The starting design is an 85-residue minibinder that meets its target mainly through helices 2 and 5, with help from its loops. The target is a basic phospholipase A2 vipoxin B chain-like protein from Stichopus japonicus.

Starting binder: QLTKEEVVAFFRSLGDNTKLVIKILNKAHENGTPLSVEQFRALVEEVLEESPDLGETLTEEQIEELVEAYEQYGVEELLALFFMA

Target: MKSLVILLAMVGFGQSSFNQFVSMIDCTCDRYSLEYLGYGCWCGPGGKRRPLDATDRCCQVHDYCWDALKHSVCGGSNPYFETYDVVKRGCGRRRPTIICGLASNNACKEALCVCDRTAARCLQSNENTFNNRYRYYSNFRC

Folding the sequences together gives this model.
Amino acid sequence: MKSLVILLAMVGFGQSSFNQFVSMIDCTCDRYSLEYLGYGCWCGPGGKRRPLDATDRCCQVHDYCWDALKHSVCGGSNPYFETYDVVKRGCGRRRPTIICGLASNNACKEALCVCDRTAARCLQSNENTFNNRYRYYSNFRC
Amino acid sequence: QLTKEEVVAFFRSLGDNTKLVIKILNKAHENGTPLSVEQFRALVEEVLEESPDLGETLTEEQIEELVEAYEQYGVEELLALFFMA
């Protein structure tokens, strides 16, 4: 069962920066990563105005991080198709570790790894104020 | 039939309906087992009826394109493509 699921994930999804970011969130946070999709005004596609809370601000910072890379060290590539090497240890435990900085990463891949790691840690540190009322927060209210 | 780039373009065109489509896809994913195309269409209509404040509404053309994308790619790939939008 476990081996079959791993194989299907590797075959079915392929590796994308989105899948790697989701995997980091699932490694560091107690809640499932998809609970963040559509949260507040910044978690998901787009973003505007003030973030609603600390969780939403994590997403705002992440959006700015990726945007800055698209206009700099990653300008020649599509971040969604860029994959980076990363090591994750202790997932689901008290102190999970995300290791960027692997020699196999070029400058763009390393910066993306750091953007994603920073956001995953930010979301983790703010889980205690996650507000279910902000899931699927209407864009009209932003 | 639909390219991934065409699906991303469709998601970018959603404007204020973005949270509505996110909710549809997350609910389809939370089901655990993949929905049939007919079940997914029913889910789309259910979410539209229950969530009038998340967007204006999807046109019939938008519903058909979302259903076609679901049939071709499944929910997990659509969630990944949504983040590209």

Binder helix 2 lies along target L34 to G40 and R135 to N139, while helix 5 meets target F18, P45, Y80 and F81. All structures and binding outcomes here are computed, not measured. Each mutant is built from and compared with the incumbent, the best design so far.

The first mutant changes N to L at position 26 and M to Q at position 84. Binder N26 hydrogen-bonds to target Y136 and the L34 backbone, and M84 rests on target Y80 and F81. The pair is predicted to disfavor binding. No reliable pose emerges, and either lost hydrogen bonds or lost nonpolar contact could be responsible.

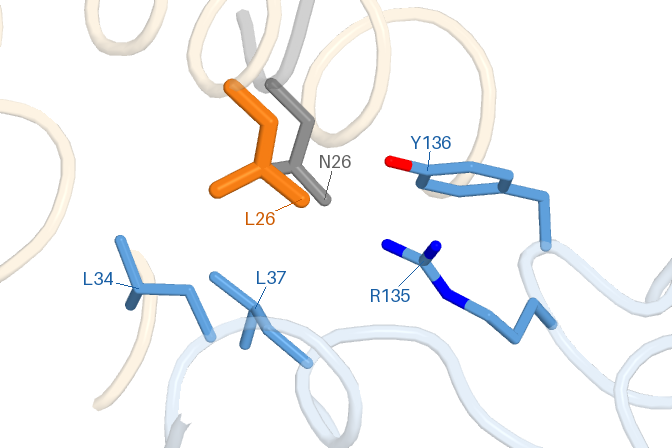
N to L at position 26 is shown with target L34, L37, R135 and Y136, the old side chain gray, the new one orange and target residues blue. Only one of the repeated predictions is pictured each time, with dashes for its possible hydrogen bonds; the description keeps to bonds found in a majority of the models.

The next mutation is K to L at position 19, in helix 2. The lysine hydrogen-bonds to the backbone of target G38, G40 and Y137. In this binder, leucine is predicted to impair binding severely. The complex cannot be modelled with confidence, probably because leucine has no amino group to offer those backbone oxygens.

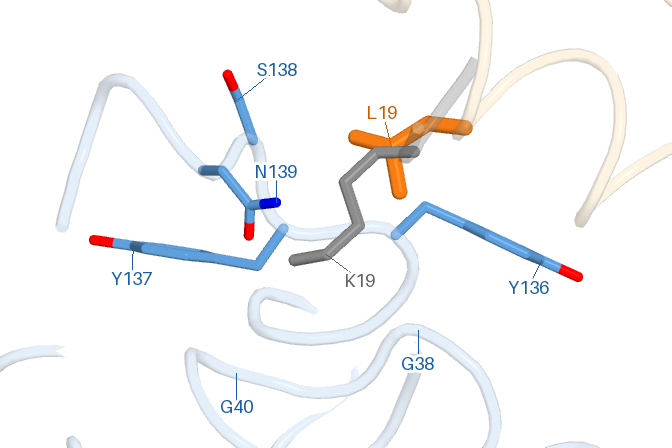
K to L at position 19 is shown with target G38, G40 and Y136 to N139.

Consider E to S at position 76, where the helix 5 glutamate only grazes target F13. Predicted affinity stays about as it is. Serine makes no lasting contact, suggesting that the glutamate contributes little.

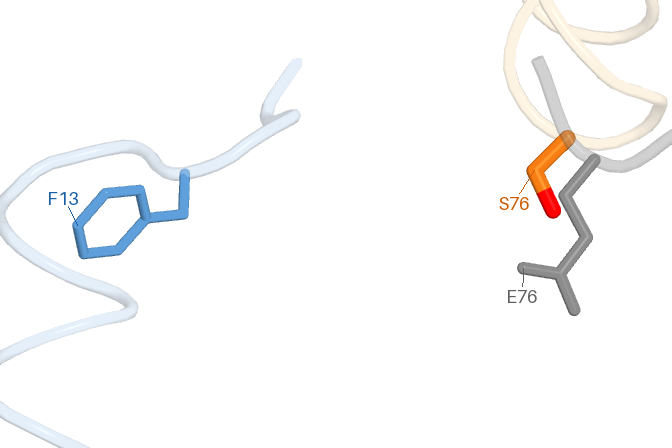
E to S at position 76 is shown with target F13.

Another mutant combines D to Y at position 53 with F to Q at position 83. The binder's D53 backbone hydrogen-bonds to target S138, and F83 lies against target F18, L37 and Y80. Predicted binding suffers. Tyrosine meets target S138 and R141, while glutamine keeps F18 and Y80 but loses L37. A polar amide may suit this greasy patch poorly, though neither mutation is tested alone.

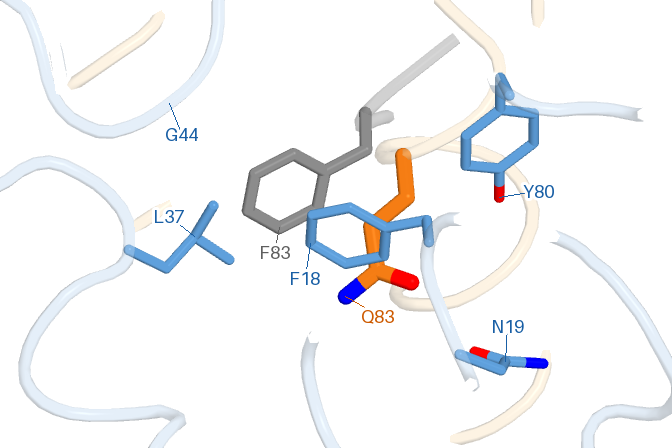
F to Q at position 83 is shown with target F18, L37 and Y80.

Next come D to E at position 53 and E to M at position 76, replacing the residues beside target S138 and F13. With both in the sequence, affinity is expected to be higher, and this mutant becomes the incumbent. The new side chains make only glancing contact, E53 with target S138 and M76 with target F18, N19, V22 and L34. Elsewhere, binder T18 and E77 gain hydrogen bonds to target N139 and Y80 respectively, while binder E30 loses its salt bridge to target R135. The benefit may be indirect and cannot be assigned to either mutation.

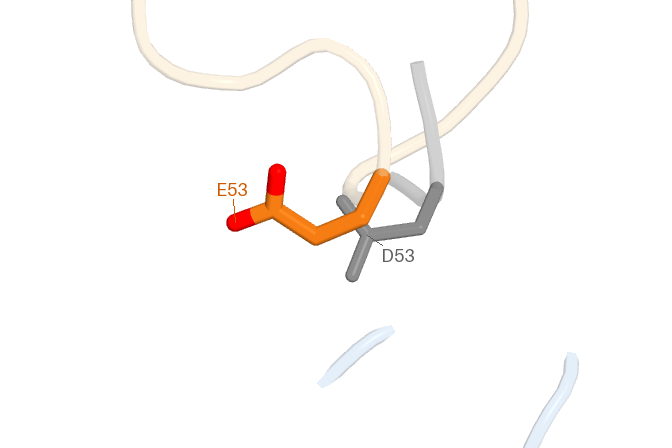
D to E at position 53 is shown, with no target residue close enough to draw.

The following mutant has L to N at position 54 and A to L at position 80. Binder L54 touches target Y136, and A80 touches target F18 and Y80. The combination disfavors binding in the prediction. Asparagine sits against target S138, F140 and R141 instead, and leucine retains only F18. Either departure from a tyrosine could explain the decline.

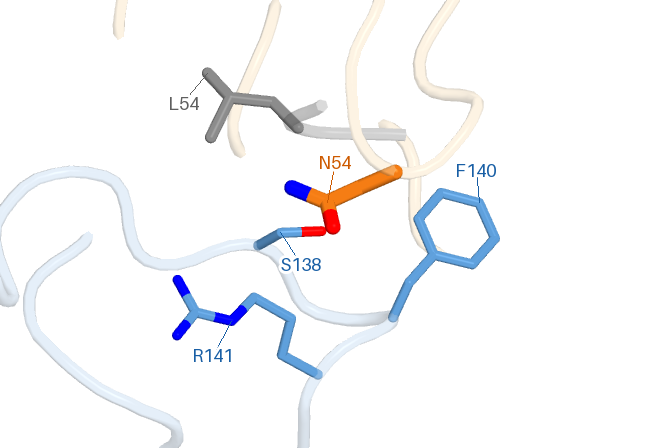
L to N at position 54 is shown with target S138, F140 and R141, the old binder laid onto the new pose.

Now take K to N at position 19 with I to W at position 22. Binder K19 bonds to the target backbone and N139, while I22 nestles against target L37, G38 and Y136. Together these mutations are predicted to impair binding greatly, leaving no dependable pose. Asparagine is probably too short to replace lysine, and tryptophan may be too bulky.

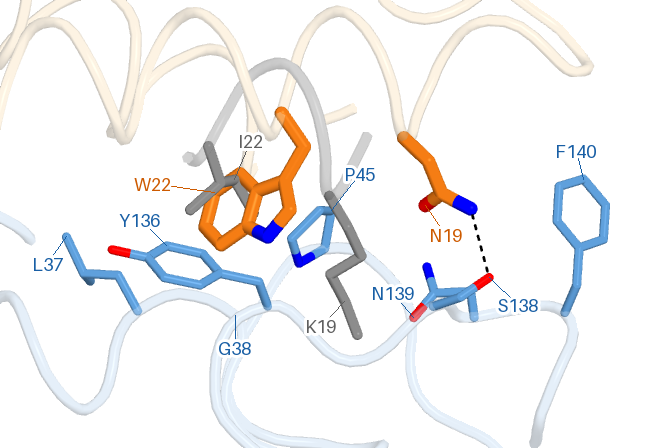
K to N at position 19 and I to W at position 22 are shown with target L37, G38, Y136 and N139.

H to M at position 29 is paired with F to Y at position 82. In the incumbent, H29 hydrogen-bonds to target Y32 and touches L34, while F82 rests on target P45. The pair weakens predicted affinity. The L34 and P45 contacts survive, so the missing bond to Y32 is a plausible cause, although the added hydroxyl may also matter.

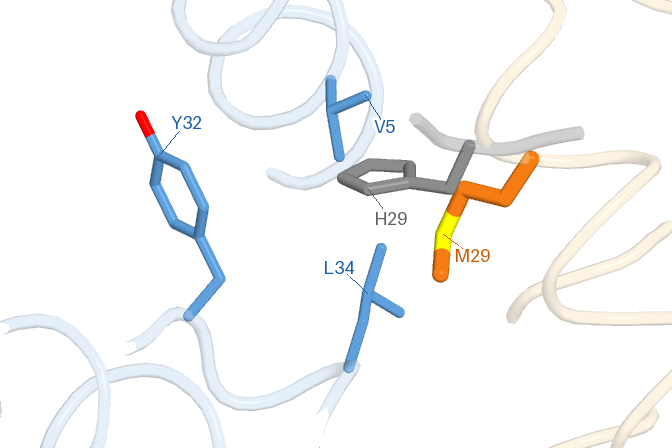
H to M at position 29 is shown with target V5, Y32 and L34.

In helix 5, M to T at position 76 accompanies A to M at position 80. Binder M76 skims the target around F18, and A80 sits against target F18 and Y80. Modelled binding suffers. Threonine has no stable contact, and the new methionine only brushes target S16 and F18, perhaps because it cannot fit where alanine does.

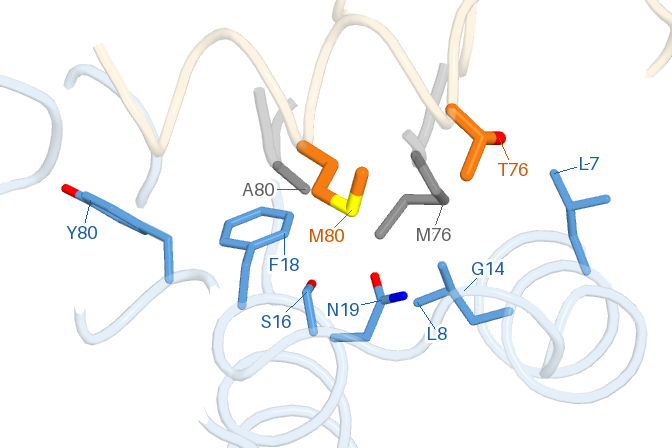
A to M at position 80 and M to T at position 76 are shown with target S16, F18, N19 and Y80.

The same helix then receives E to V at position 77 and A to K at position 80, both at residues touching target Y80. Once these are in place, expected affinity is lower. Valine cannot make the glutamate's hydrogen bond, and lysine leaves the aromatic patch to graze target Q15 and S16. Both losses may contribute.

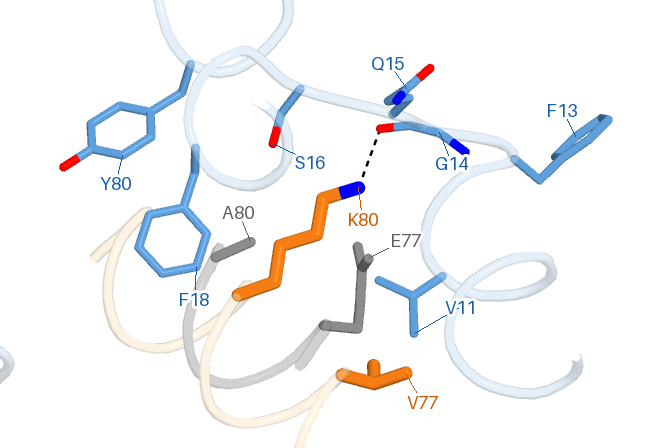
A to K at position 80 and E to V at position 77 are shown with target Q15, S16, F18 and Y80.

Another mutant carries K to E at position 4 and L to M at position 54. Binder K4, in helix 1, has no regular target partner, and L54 touches target Y136. The predicted influence on binding is roughly neutral. Position 4 stays out of contact, while methionine moves to target F140 and R141, possibly trading one useful contact for another.

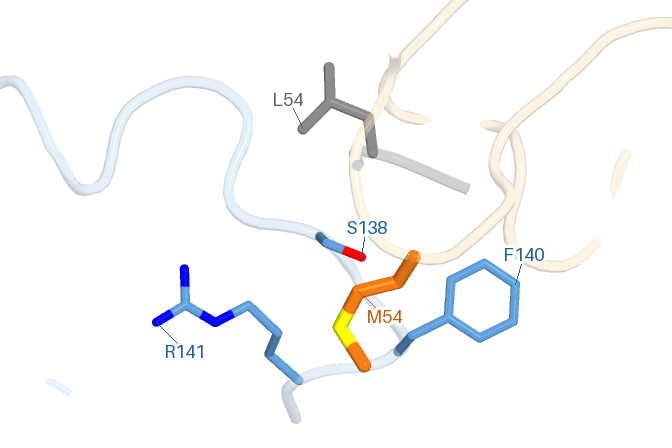
L to M at position 54 is shown with target S138, F140 and R141, the old binder laid onto the new pose.

The next mutation is D to N at position 16, a loop residue lying against target F140. Introduced into this binder, it improves predicted binding and becomes part of the incumbent. Asparagine keeps F140 and adds contact with target N139, including a backbone hydrogen bond. The binder's L54 backbone also bonds to target S138, and binder E56 reaches F140. Removing a charge beside the aromatic ring probably lets these loops settle closer.

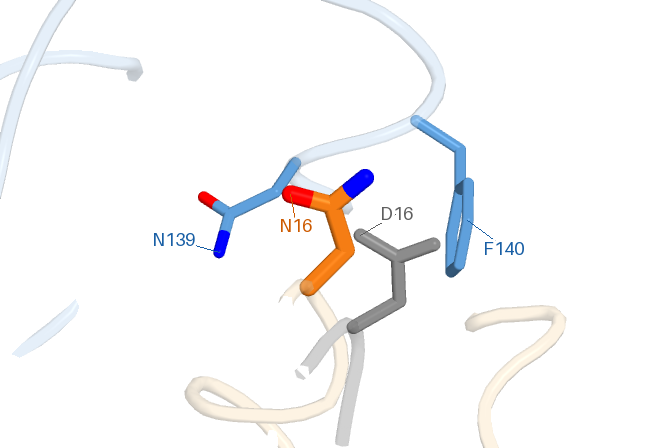
D to N at position 16 is shown with target N139 and F140.

T to D at position 18 is then combined with A to G at position 80. Binder T18 hydrogen-bonds to target N139, and A80 touches target F18. These mutations weaken computed affinity. Aspartate keeps its bond, but binder N16 loses N139, and glycine scarcely reaches the target. The added charge may disturb the neighboring loop, or glycine may loosen helix 5.

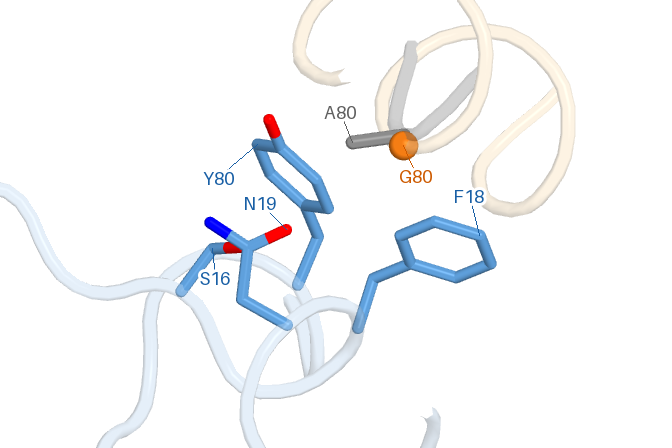
A to G at position 80 is shown with target S16, F18, N19 and Y80.

Consider K to F at position 19 with L to F at position 54. The lysine bonds to target G38, G40, Y137 and N139, while the leucine touches target Y136 and bonds through its backbone to S138. Predicted binding suffers badly. Binder F19 lies on target Y136 and S138, and F54 on target S138, F140 and R141. The lysine's hydrogen bonds are gone, probably the main cost given the earlier result with leucine alone.

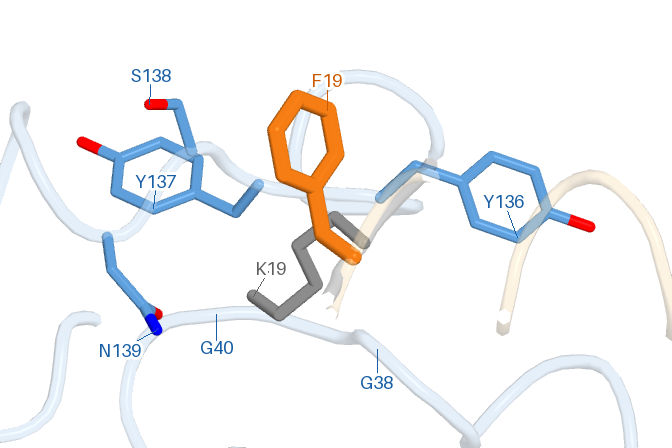
K to F at position 19 is shown with target G38, G40 and Y136 to N139.

N to T at position 16 alters the residue that now meets target N139 and F140. With threonine there, affinity is expected to be about unchanged, and the incumbent stays. The backbone bond to N139 persists despite reduced packing, suggesting that another small, uncharged side chain can serve.

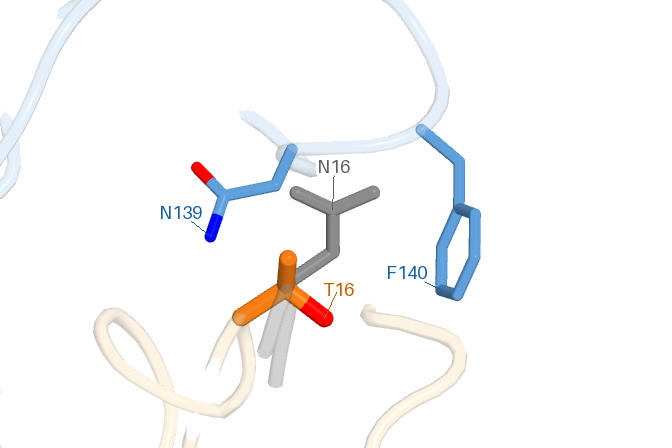
N to T at position 16 is shown with target N139 and F140.

I to W at position 22 is now made alone, where isoleucine fits against target L37, G38 and Y136. It is predicted to disfavor binding strongly. No trustworthy pose results, and the likely reason is that the large ring crowds a snug site.

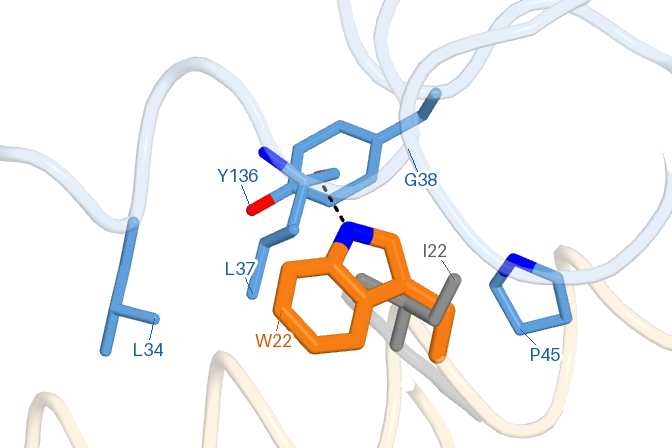
I to W at position 22 is shown with target L37, G38 and Y136.

E to R at position 56 replaces a loop residue resting on target F140. In this binder, it impairs predicted binding. Arginine finds no stable partner, and the backbone bonds from binder N16 and L54 disappear. Repulsion from target R141 is one possible explanation.

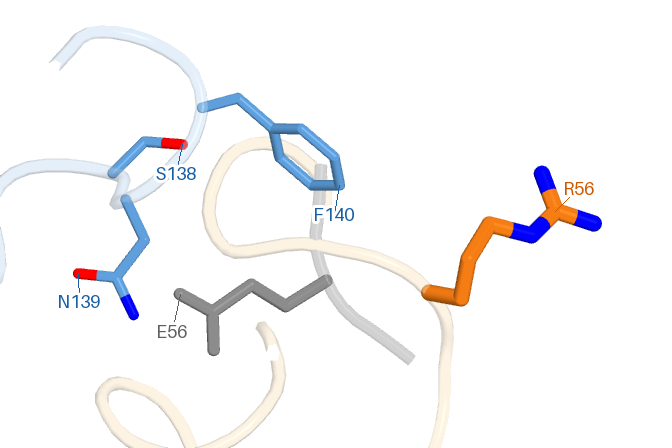
E to R at position 56 is shown with target S138, N139 and F140.

The best design overall carries D to N at position 16, D to E at position 53 and E to M at position 76. Its interface is modelled with confidence, and its predicted binding is far better than that of the starting design.

Final binder: QLTKEEVVAFFRSLGNNTKLVIKILNKAHENGTPLSVEQFRALVEEVLEESPELGETLTEEQIEELVEAYEQYGVMELLALFFMA

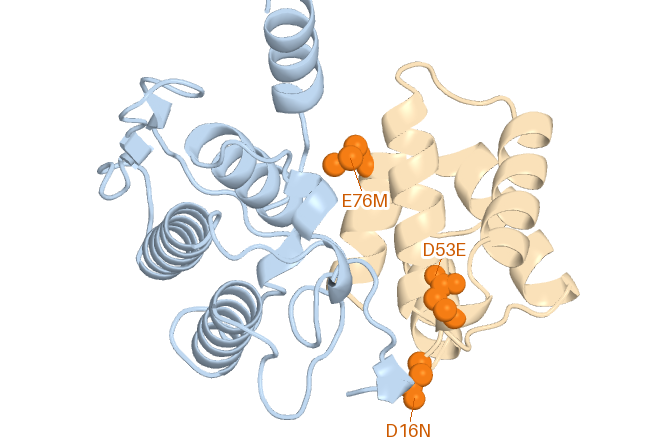
The final complex is shown with the target pale blue, the binder pale orange and the side chains that differ from the start as orange spheres.

Against this target, the predictions most clearly favor keeping lysine at binder position 19, reaching the backbone of target G38, G40 and Y137, and a compact hydrophobic residue such as isoleucine at 22. They also favor a small, uncharged polar residue at 16, beside target N139 and F140, and glutamate over arginine at 56.

Evidence from paired mutations is less certain. It supports hydrogen-bonding N26 and H29 in binder helix 2, leucine or methionine at 54, and E53 together with M76. In helix 5, it supports alanine at 80 and nonpolar F83 and M84 against the target patch formed by F18, L37, Y80 and F81. The predictions argue against replacing K19, adding bulk at 22, or putting polar side chains into that patch.